A tryptophan sits on a β-strand at the heart of this site, close to a loop carrying proline, serine and arginine. The target is a predicted SPP1 family phage head-tail adaptor from an unclassified Bosea, and the binder is a nanobody.

Target: MLAAGTLFHTITIERETKTRTPSRGTVSAWTEIATTRAEVVKSSSADFTTGFGTAQQGTVIFRIRWREGLTTADRIVFNGRAHQIKEIAEIGRRVGLEIRAVALS

Starting nanobody: QVQLVESGGRLVQTGGSLRLSCAASGDTFSIELMGWFRQAPGKEREFVAAINLRRRISYYADSVAGRFTISRDNAKNTVALQMNSLKPEDTAIYYCAAARTARDLDDMDYWGQGTQVTVSS

Computed backbone of the complex, before any changes:
Amino acid sequence: MLAAGTLFHTITIERETKTRTPSRGTVSAWTEIATTRAEVVKSSSADFTTGFGTAQQGTVIFRIRWREGLTTADRIVFNGRAHQIKEIAEIGRRVGLEIRAVALS
Amino acid sequence: QVQLVESGGRLVQTGGSLRLSCAASGDTFSIELMGWFRQAPGKEREFVAAINLRRRISYYADSVAGRFTISRDNAKNTVALQMNSLKPEDTAIYYCAAARTARDLDDMDYWGQGTQVTVSS
């Protein structure tokens, strides 16, 4: 279960939208849809490095309180780095989300 | 009147990271859009990234998408550009810019003096 005392980091969740501008036409933009507390698990976690496939460089596990509407098209900004969401798994019955993400750069 | 002061430009190697900051002072409550442009020698100034401070929407040029992140520091009236996975093509003078109205990403009212970023092989 997701313990409250483990959520001491802050992350921003962003969603891409297409936005029209006069000089550049339609451009991609990233809207902050949430700023939330999170537990952060570094990429050295054995549970993720032994999954299906190769070891994931830059992989981070984020655990947050449950919320609806997140998809793998969304991204997480943490410590000034954008992370692509790869998987979203529910913790308990609407208690939390476990999000596997990979730094984009 | 709004004054913009950039900082953080320096020499870094390819693959490196750099964080630029832009401090805004003066009538900053009138600013809706802040962003970054860059100009390499012999080229026109080009858009890099911007953030709409009221709507919390960030915009990126295709050439930097995924590598650069623009953010706001509410405590200091500062906008930052985190630049990762830097390439020699990113070498330029980087200018902070701001606009009162976010009608267009290229329609900026205020400009900083620029900070040099050099990415070496």

All structures and binding effects described here are computed, and none is measured. Numbering runs sequentially along each chain, and mutations are always in the binder.

In the starting design, which is the first lead, CDR2 pairs its backbone with target Trp30 and Glu32, while CDR3 meets the target loop from Thr21 to Arg24.

## Mutant 1

Binder Ile57 rests against target Thr31. What happens to binding with Ile57→Ser?

Result: Binding probably deteriorates. Serine still touches target Thr31, and binder Arg67 gains a hydrogen bond to target Ser105, but the small polar side chain may replace isoleucine's packing poorly.

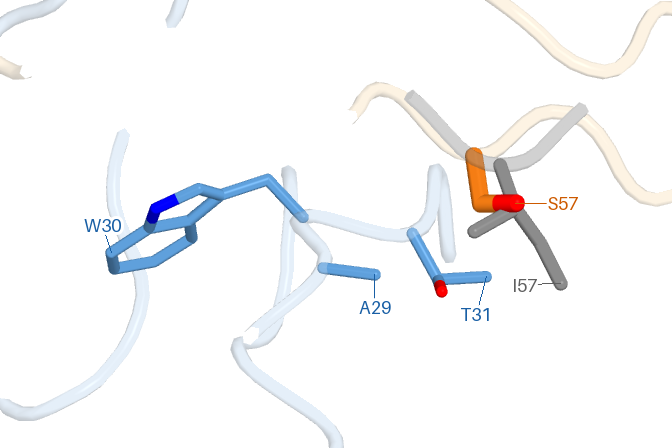
Ile57→Ser, with the old side chain gray, the new one orange, and target Ala29, Trp30 and Thr31 blue. Each close-up shows one of several predicted models, with close polar atoms joined by dashes; a bond that most other predictions lack is treated as absent in the text.

## Mutant 2

Binder Ser58 hydrogen-bonds to target Trp30, Tyr59 touches target Thr19 and Ala29, and Leu105 meets target Thr21 and Arg24. Does Ser58→Thr/Tyr59→Ile/Leu105→Asp weaken or strengthen binding?

Result: It greatly weakens predicted binding. No reliable complex emerges, so the blame cannot be divided.

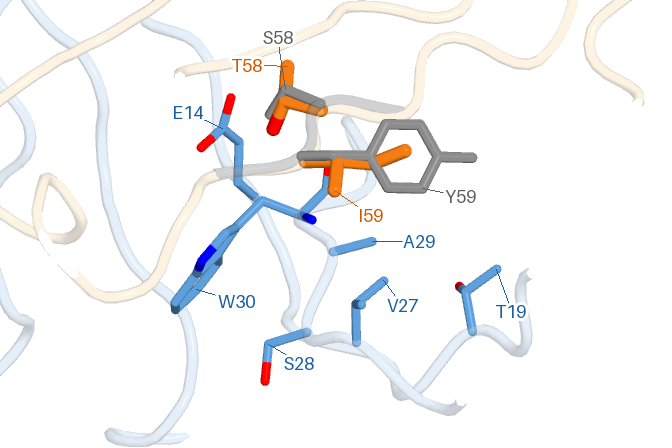
Tyr59→Ile and Ser58→Thr on the earlier pose, near target Thr19, Ala29 and Trp30.

## Mutant 3

Arg100, in CDR3, has no lasting target contact. Does the Arg100→Asp mutant bind less or more avidly than the current lead?

Result: More avidly, by prediction, and it becomes the lead. Aspartate makes no steady contact either, so the charge reversal may act indirectly, through loop shape or electrostatics.

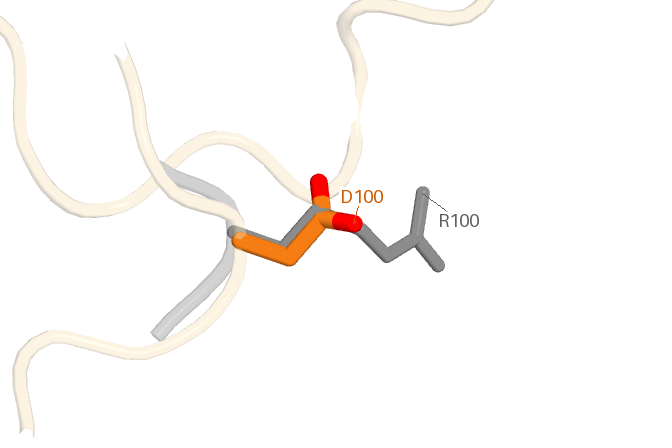
Arg100→Asp, with no target residue close enough to draw.

## Mutant 4

Binder Leu53 and Met108 lack steady target contacts, while Ile57 touches target Thr31. Is the binder worse after Leu53→Phe/Ile57→Thr/Met108→Tyr?

Result: No, it is predicted to bind about the same, and the lead stays. Thr57 adds a hydrogen bond to target Thr31 and touches target Ala29, and binder Asp106 packs against target Arg24. Extra contacts need not bring a net gain.

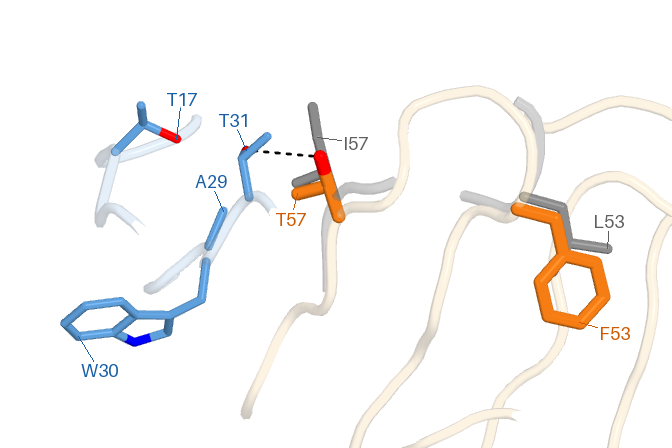
Ile57→Thr and Leu53→Phe, with target Ala29, Trp30 and Thr31.

## Mutant 5

In the current lead, Ile57 and Ser58 meet target Thr31 and Trp30, and Leu105 only grazes target Pro22 and Val27. What happens to binding with Ile57→Leu/Ser58→Asp/Leu105→Trp?

Result: It probably deteriorates sharply, leaving no dependable pose. A charge beside the paired strands or extra bulk near the target loop could be responsible.

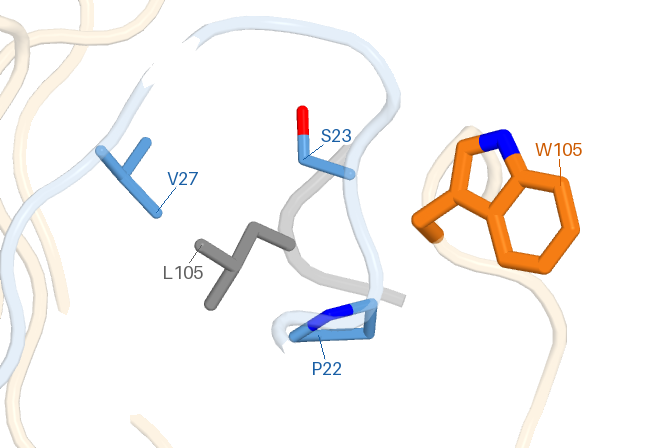
Leu105→Trp on the earlier pose, near target Pro22, Ser23 and Val27.

## Mutant 6

Binder Ile57 lies against target Thr31, and Ser58 pairs with the backbone of target Trp30. Does Ile57→Thr/Ser58→Thr weaken or strengthen binding?

Result: It weakens modelled binding severely, and the binder cannot be placed with confidence. Thr57 is tolerated in mutant 4, which casts suspicion on Thr58, although the accompanying mutations differ.

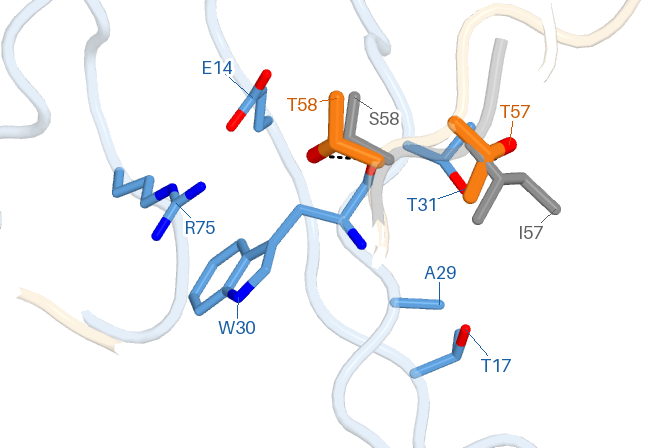
Ile57→Thr/Ser58→Thr, with target Glu14, Trp30 and Thr31.

## Mutant 7

Binder Arg103 brushes target Pro22, Leu105 grazes target Pro22 and Val27, and Asp106 just reaches target Ser23. Does the Arg103→Ile/Leu105→Asn/Asp106→Thr mutant bind less or more avidly?

Result: Far less avidly, in the prediction, with no settled complex. These residues may matter to CDR3's shape more than their light contacts suggest.

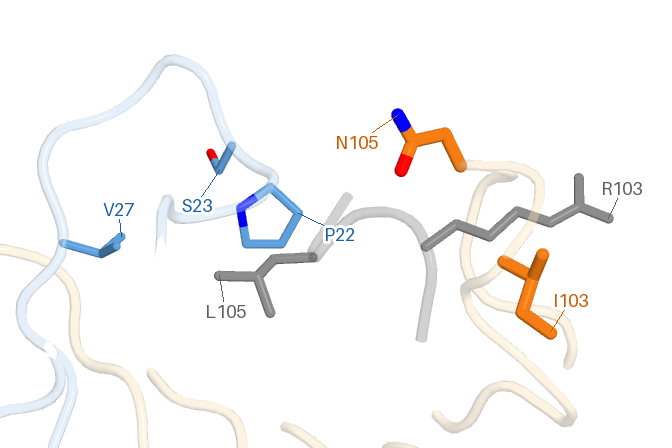
Leu105→Asn and Arg103→Ile on the earlier pose, near target Pro22, Ser23 and Val27.

## Mutant 8

Binder Arg103 skims target Pro22, and Asp104 packs against it. Is the binder worse after Arg103→Asp/Asp104→Asn?

Result: No, it is predicted to bind better, and both mutations join Asp100 in the lead. Each new residue only grazes target Pro22, but binder Tyr59 now packs against that proline and Leu105 forms a backbone hydrogen bond with it. Binder Asp106 also bonds to the backbone of target Arg24. Together, the mutations may seat CDR3 better.

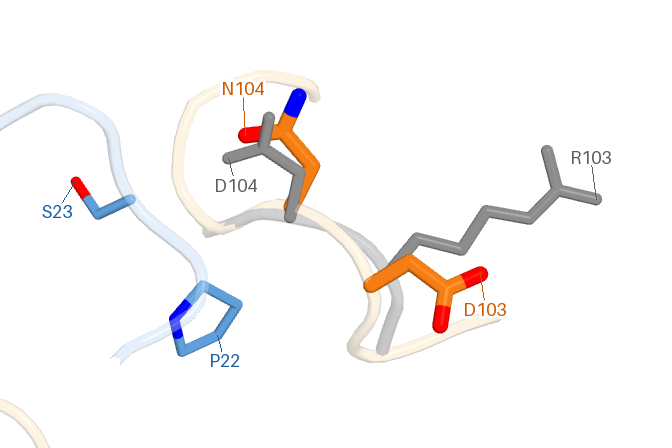
Arg103→Asp/Asp104→Asn, with target Pro22 and Ser23.

## Mutant 9

Binder Asn104 lightly touches target Pro22, while Leu105 bonds to that residue's backbone and covers both it and target Ser23. What happens to binding with Asn104→Gly/Leu105→Asp?

Result: It probably deteriorates greatly, and no trustworthy pose remains. Aspartate likely suits the nonpolar proline ring poorly, and glycine may loosen CDR3.

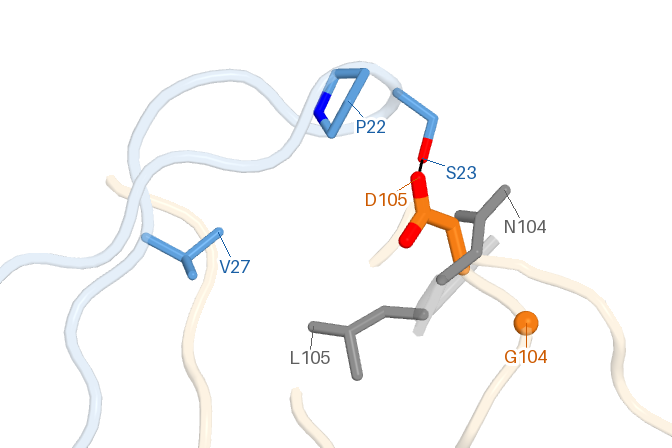
Asn104→Gly/Leu105→Asp, with target Pro22, Ser23 and Val27.

## Mutant 10

Ala99, in CDR3, makes no steady target contact. Does Ala99→Ser weaken or strengthen binding?

Result: It weakens predicted binding drastically, leaving the binder's placement uncertain. The contacts do not explain why one added hydroxyl costs so much in this lead.

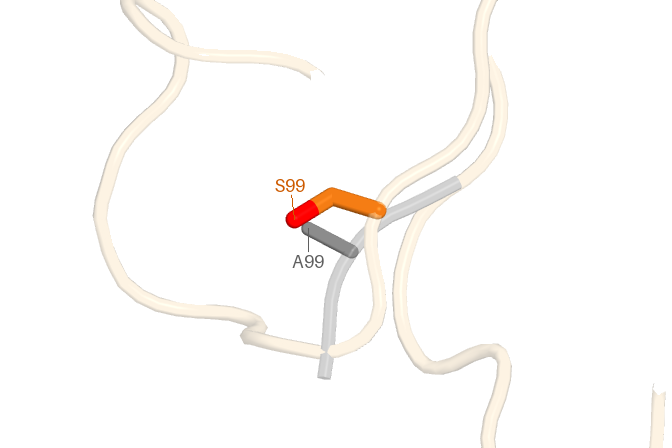
Ala99→Ser, with no target residue near enough to show.

## Mutant 11

Binder Ile57 and Ser58 meet target Thr31 and Trp30, and Tyr59 lies against target Thr21, Pro22 and Ala29. Does the Ile57→Phe/Ser58→Leu/Tyr59→Phe mutant bind less or more avidly?

Result: Less avidly, as modelled. Phe57 still touches target Thr31, and Leu58 keeps the backbone bond while packing against target Glu14, Trp30 and Glu32. However, Phe59 lacks the contact with target Pro22, and binder Asp106 loses its hydrogen bonds to target Ser23 and Arg24. Losses at the loop seem to outweigh added packing along the strand.

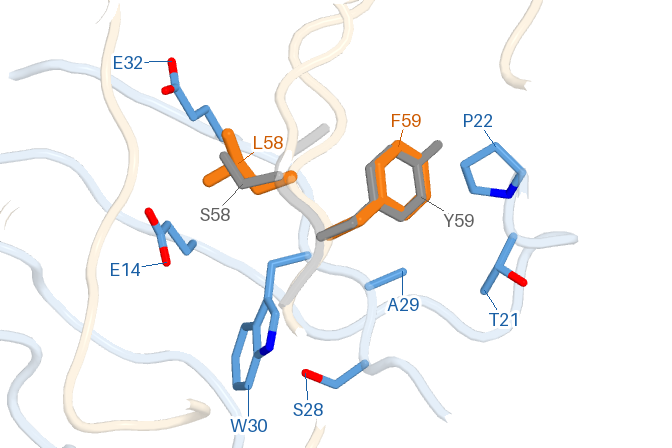
Tyr59→Phe and Ser58→Leu, with target Glu14, Thr21, Pro22, Ala29, Trp30 and Glu32.

## Mutant 12

Binder Arg56 holds target Glu32 through a salt bridge, packing and a backbone hydrogen bond. Is the binder worse after Arg56→Ser?

Result: Yes, it is predicted to bind far worse, with no convincing complex. Serine has neither the charge nor the reach for the salt bridge, which probably explains the loss.

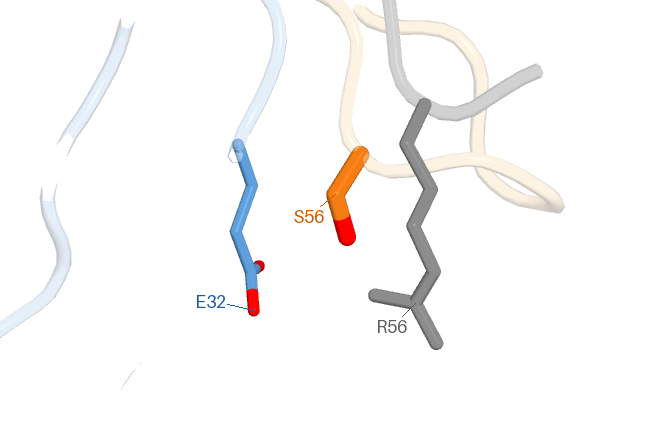
Arg56→Ser, with target Glu32.

## Mutant 13

Binder Ile57 contacts target Thr31, and Asn104 brushes target Pro22. What happens to binding with Ile57→Thr/Asn104→Asp?

Result: It probably deteriorates steeply. Thr57 hydrogen-bonds to target Thr31 and Asp104 packs against target Pro22, but binder Tyr59 and Leu105 lose their hold on that proline. This undoes contacts gained in mutant 8, suggesting that Asn104 supports them, though its effect is not isolated.

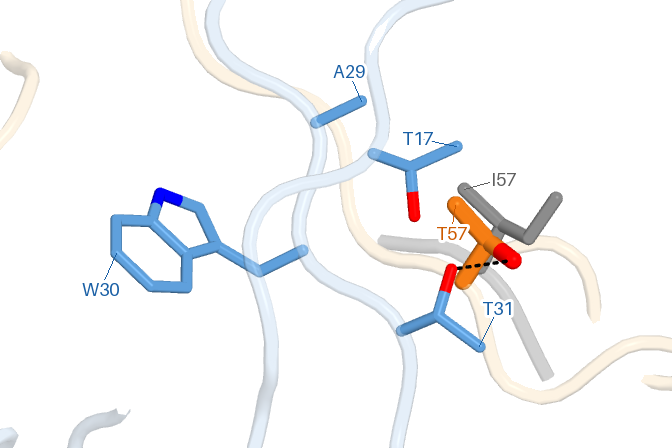
Ile57→Thr, with target Ala29, Trp30 and Thr31.

## Mutant 14

Binder Ile57 leans on target Thr31. Does Ile57→Val weaken or strengthen binding?

Result: It strongly weakens computed binding, and no clear pose emerges. Valine is just one carbon smaller, yet fares worse than serine does in an earlier lead, so size alone cannot explain the drop.

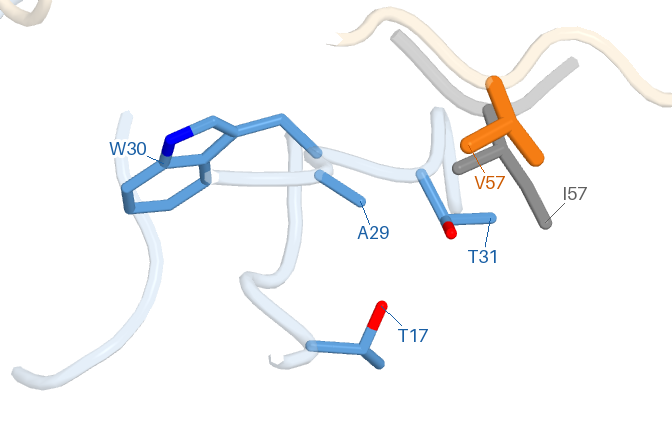
Ile57→Val, with target Ala29, Trp30 and Thr31.

## Mutant 15

Binder Arg56, Ser58 and Leu105 form backbone bonds with target Glu32, Trp30 and Pro22, respectively. Does the Arg56→Ala/Ser58→Asn/Leu105→Thr mutant bind less or more avidly?

Result: Much less avidly, by prediction, without a reliable pose. Given mutant 12, losing the arginine's salt bridge could be enough, though the other mutations may contribute.

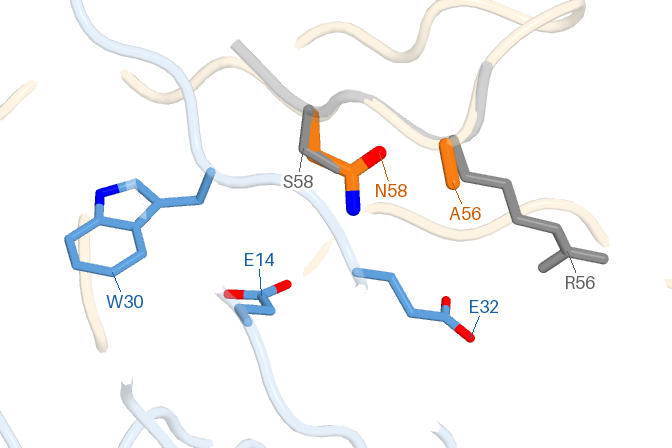
Arg56→Ala and Ser58→Asn, with target Glu14, Trp30 and Glu32.

## Mutant 16

Binder Arg56 pairs with target Glu32, Ile57 touches target Thr31, and Asp103 skims target Pro22. Is the binder worse after Arg56→Gln/Ile57→Asn/Asp103→Tyr?

Result: Yes, it is expected to bind much worse, and the complex is unresolved. Glutamine is long and polar but neutral, so the missing charge is again one plausible cause.

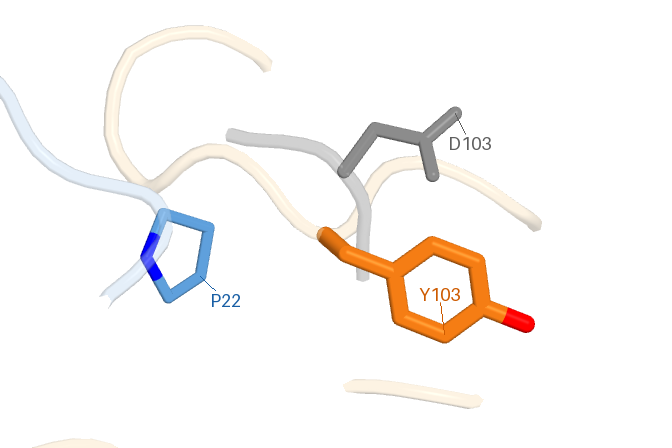
Asp103→Tyr on the earlier pose, near target Pro22.

## Mutant 17

Binder Leu53 and Ala99 have no steady target contacts, and Ser58 pairs with the backbone of target Trp30. What happens to binding with Leu53→Phe/Ser58→Gly/Ala99→Ser?

Result: Binding probably improves, and all three mutations enter the lead. Gly58 keeps the backbone bond, which needs no side chain, while Phe53 and Ser99 make no lasting contact. The contacts leave the gain unexplained. Since Ala99→Ser alone fares so badly, its effect appears to depend on its partners.

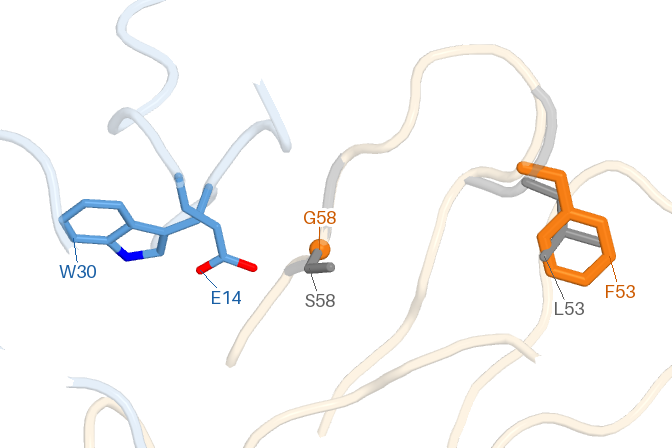
Ser58→Gly and Leu53→Phe, with target Glu14 and Trp30.

## Mutant 18

In the current lead, Arg56 retains its salt bridge, packing and backbone bond with target Glu32. Does Arg56→Tyr weaken or strengthen binding?

Result: It greatly weakens predicted binding, with no credible pose. A large neutral side chain fails as a small one does, suggesting that the target's glutamate needs a positive partner.

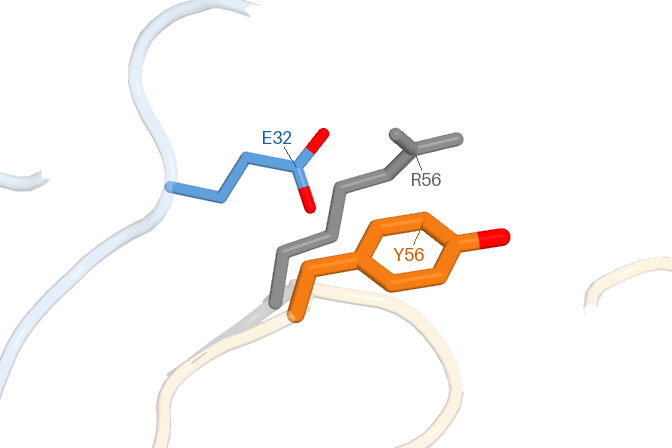
Arg56→Tyr on the earlier pose, near target Glu32.

## The final design

The best design is mutant 17, which differs from the start by Leu53→Phe/Ser58→Gly/Ala99→Ser/Arg100→Asp/Arg103→Asp/Asp104→Asn. It is predicted to bind far better than the starting nanobody, through a confidently modelled interface.

Final sequence: QVQLVESGGRLVQTGGSLRLSCAASGDTFSIELMGWFRQAPGKEREFVAAINFRRRIGYYADSVAGRFTISRDNAKNTVALQMNSLKPEDTAIYYCAASDTADNLDDMDYWGQGTQVTVSS

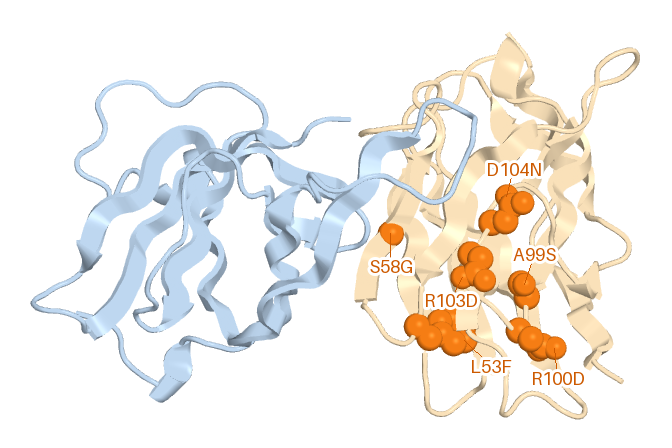
The whole final complex, with the target pale blue, the binder pale orange and the side chains that differ from the start as orange spheres.

## What does this target want from a binder?

The predictions favor backbone pairing along the target strand, with binder Arg56, Gly58 and Tyr60 bonded to target Glu32, Trp30 and Ser28. Position 56 calls for a long, positive side chain, and isoleucine at 57 is the safest partner for target Thr31. Glycine or serine suits position 58, where every mutant with something larger fares worse, always alongside other mutations.

At the target loop, the favored arrangement has aromatic Tyr59 and nonpolar Leu105 against target Pro22, with Asp106 hydrogen-bonding to target Ser23 and the backbone of target Arg24. Binder Asp100 and the Asp103 and Asn104 pair appear to help indirectly. The framework extends the interface, with Phe47 on target Val27 and Thr69, Gln82 and Asn84 around target Gly80, though these positions are untested.

The predictions argue against removing the charge at binder position 56, trimming Ile57, making Leu105 polar, or adding contacts along the strand at the expense of those with the target loop.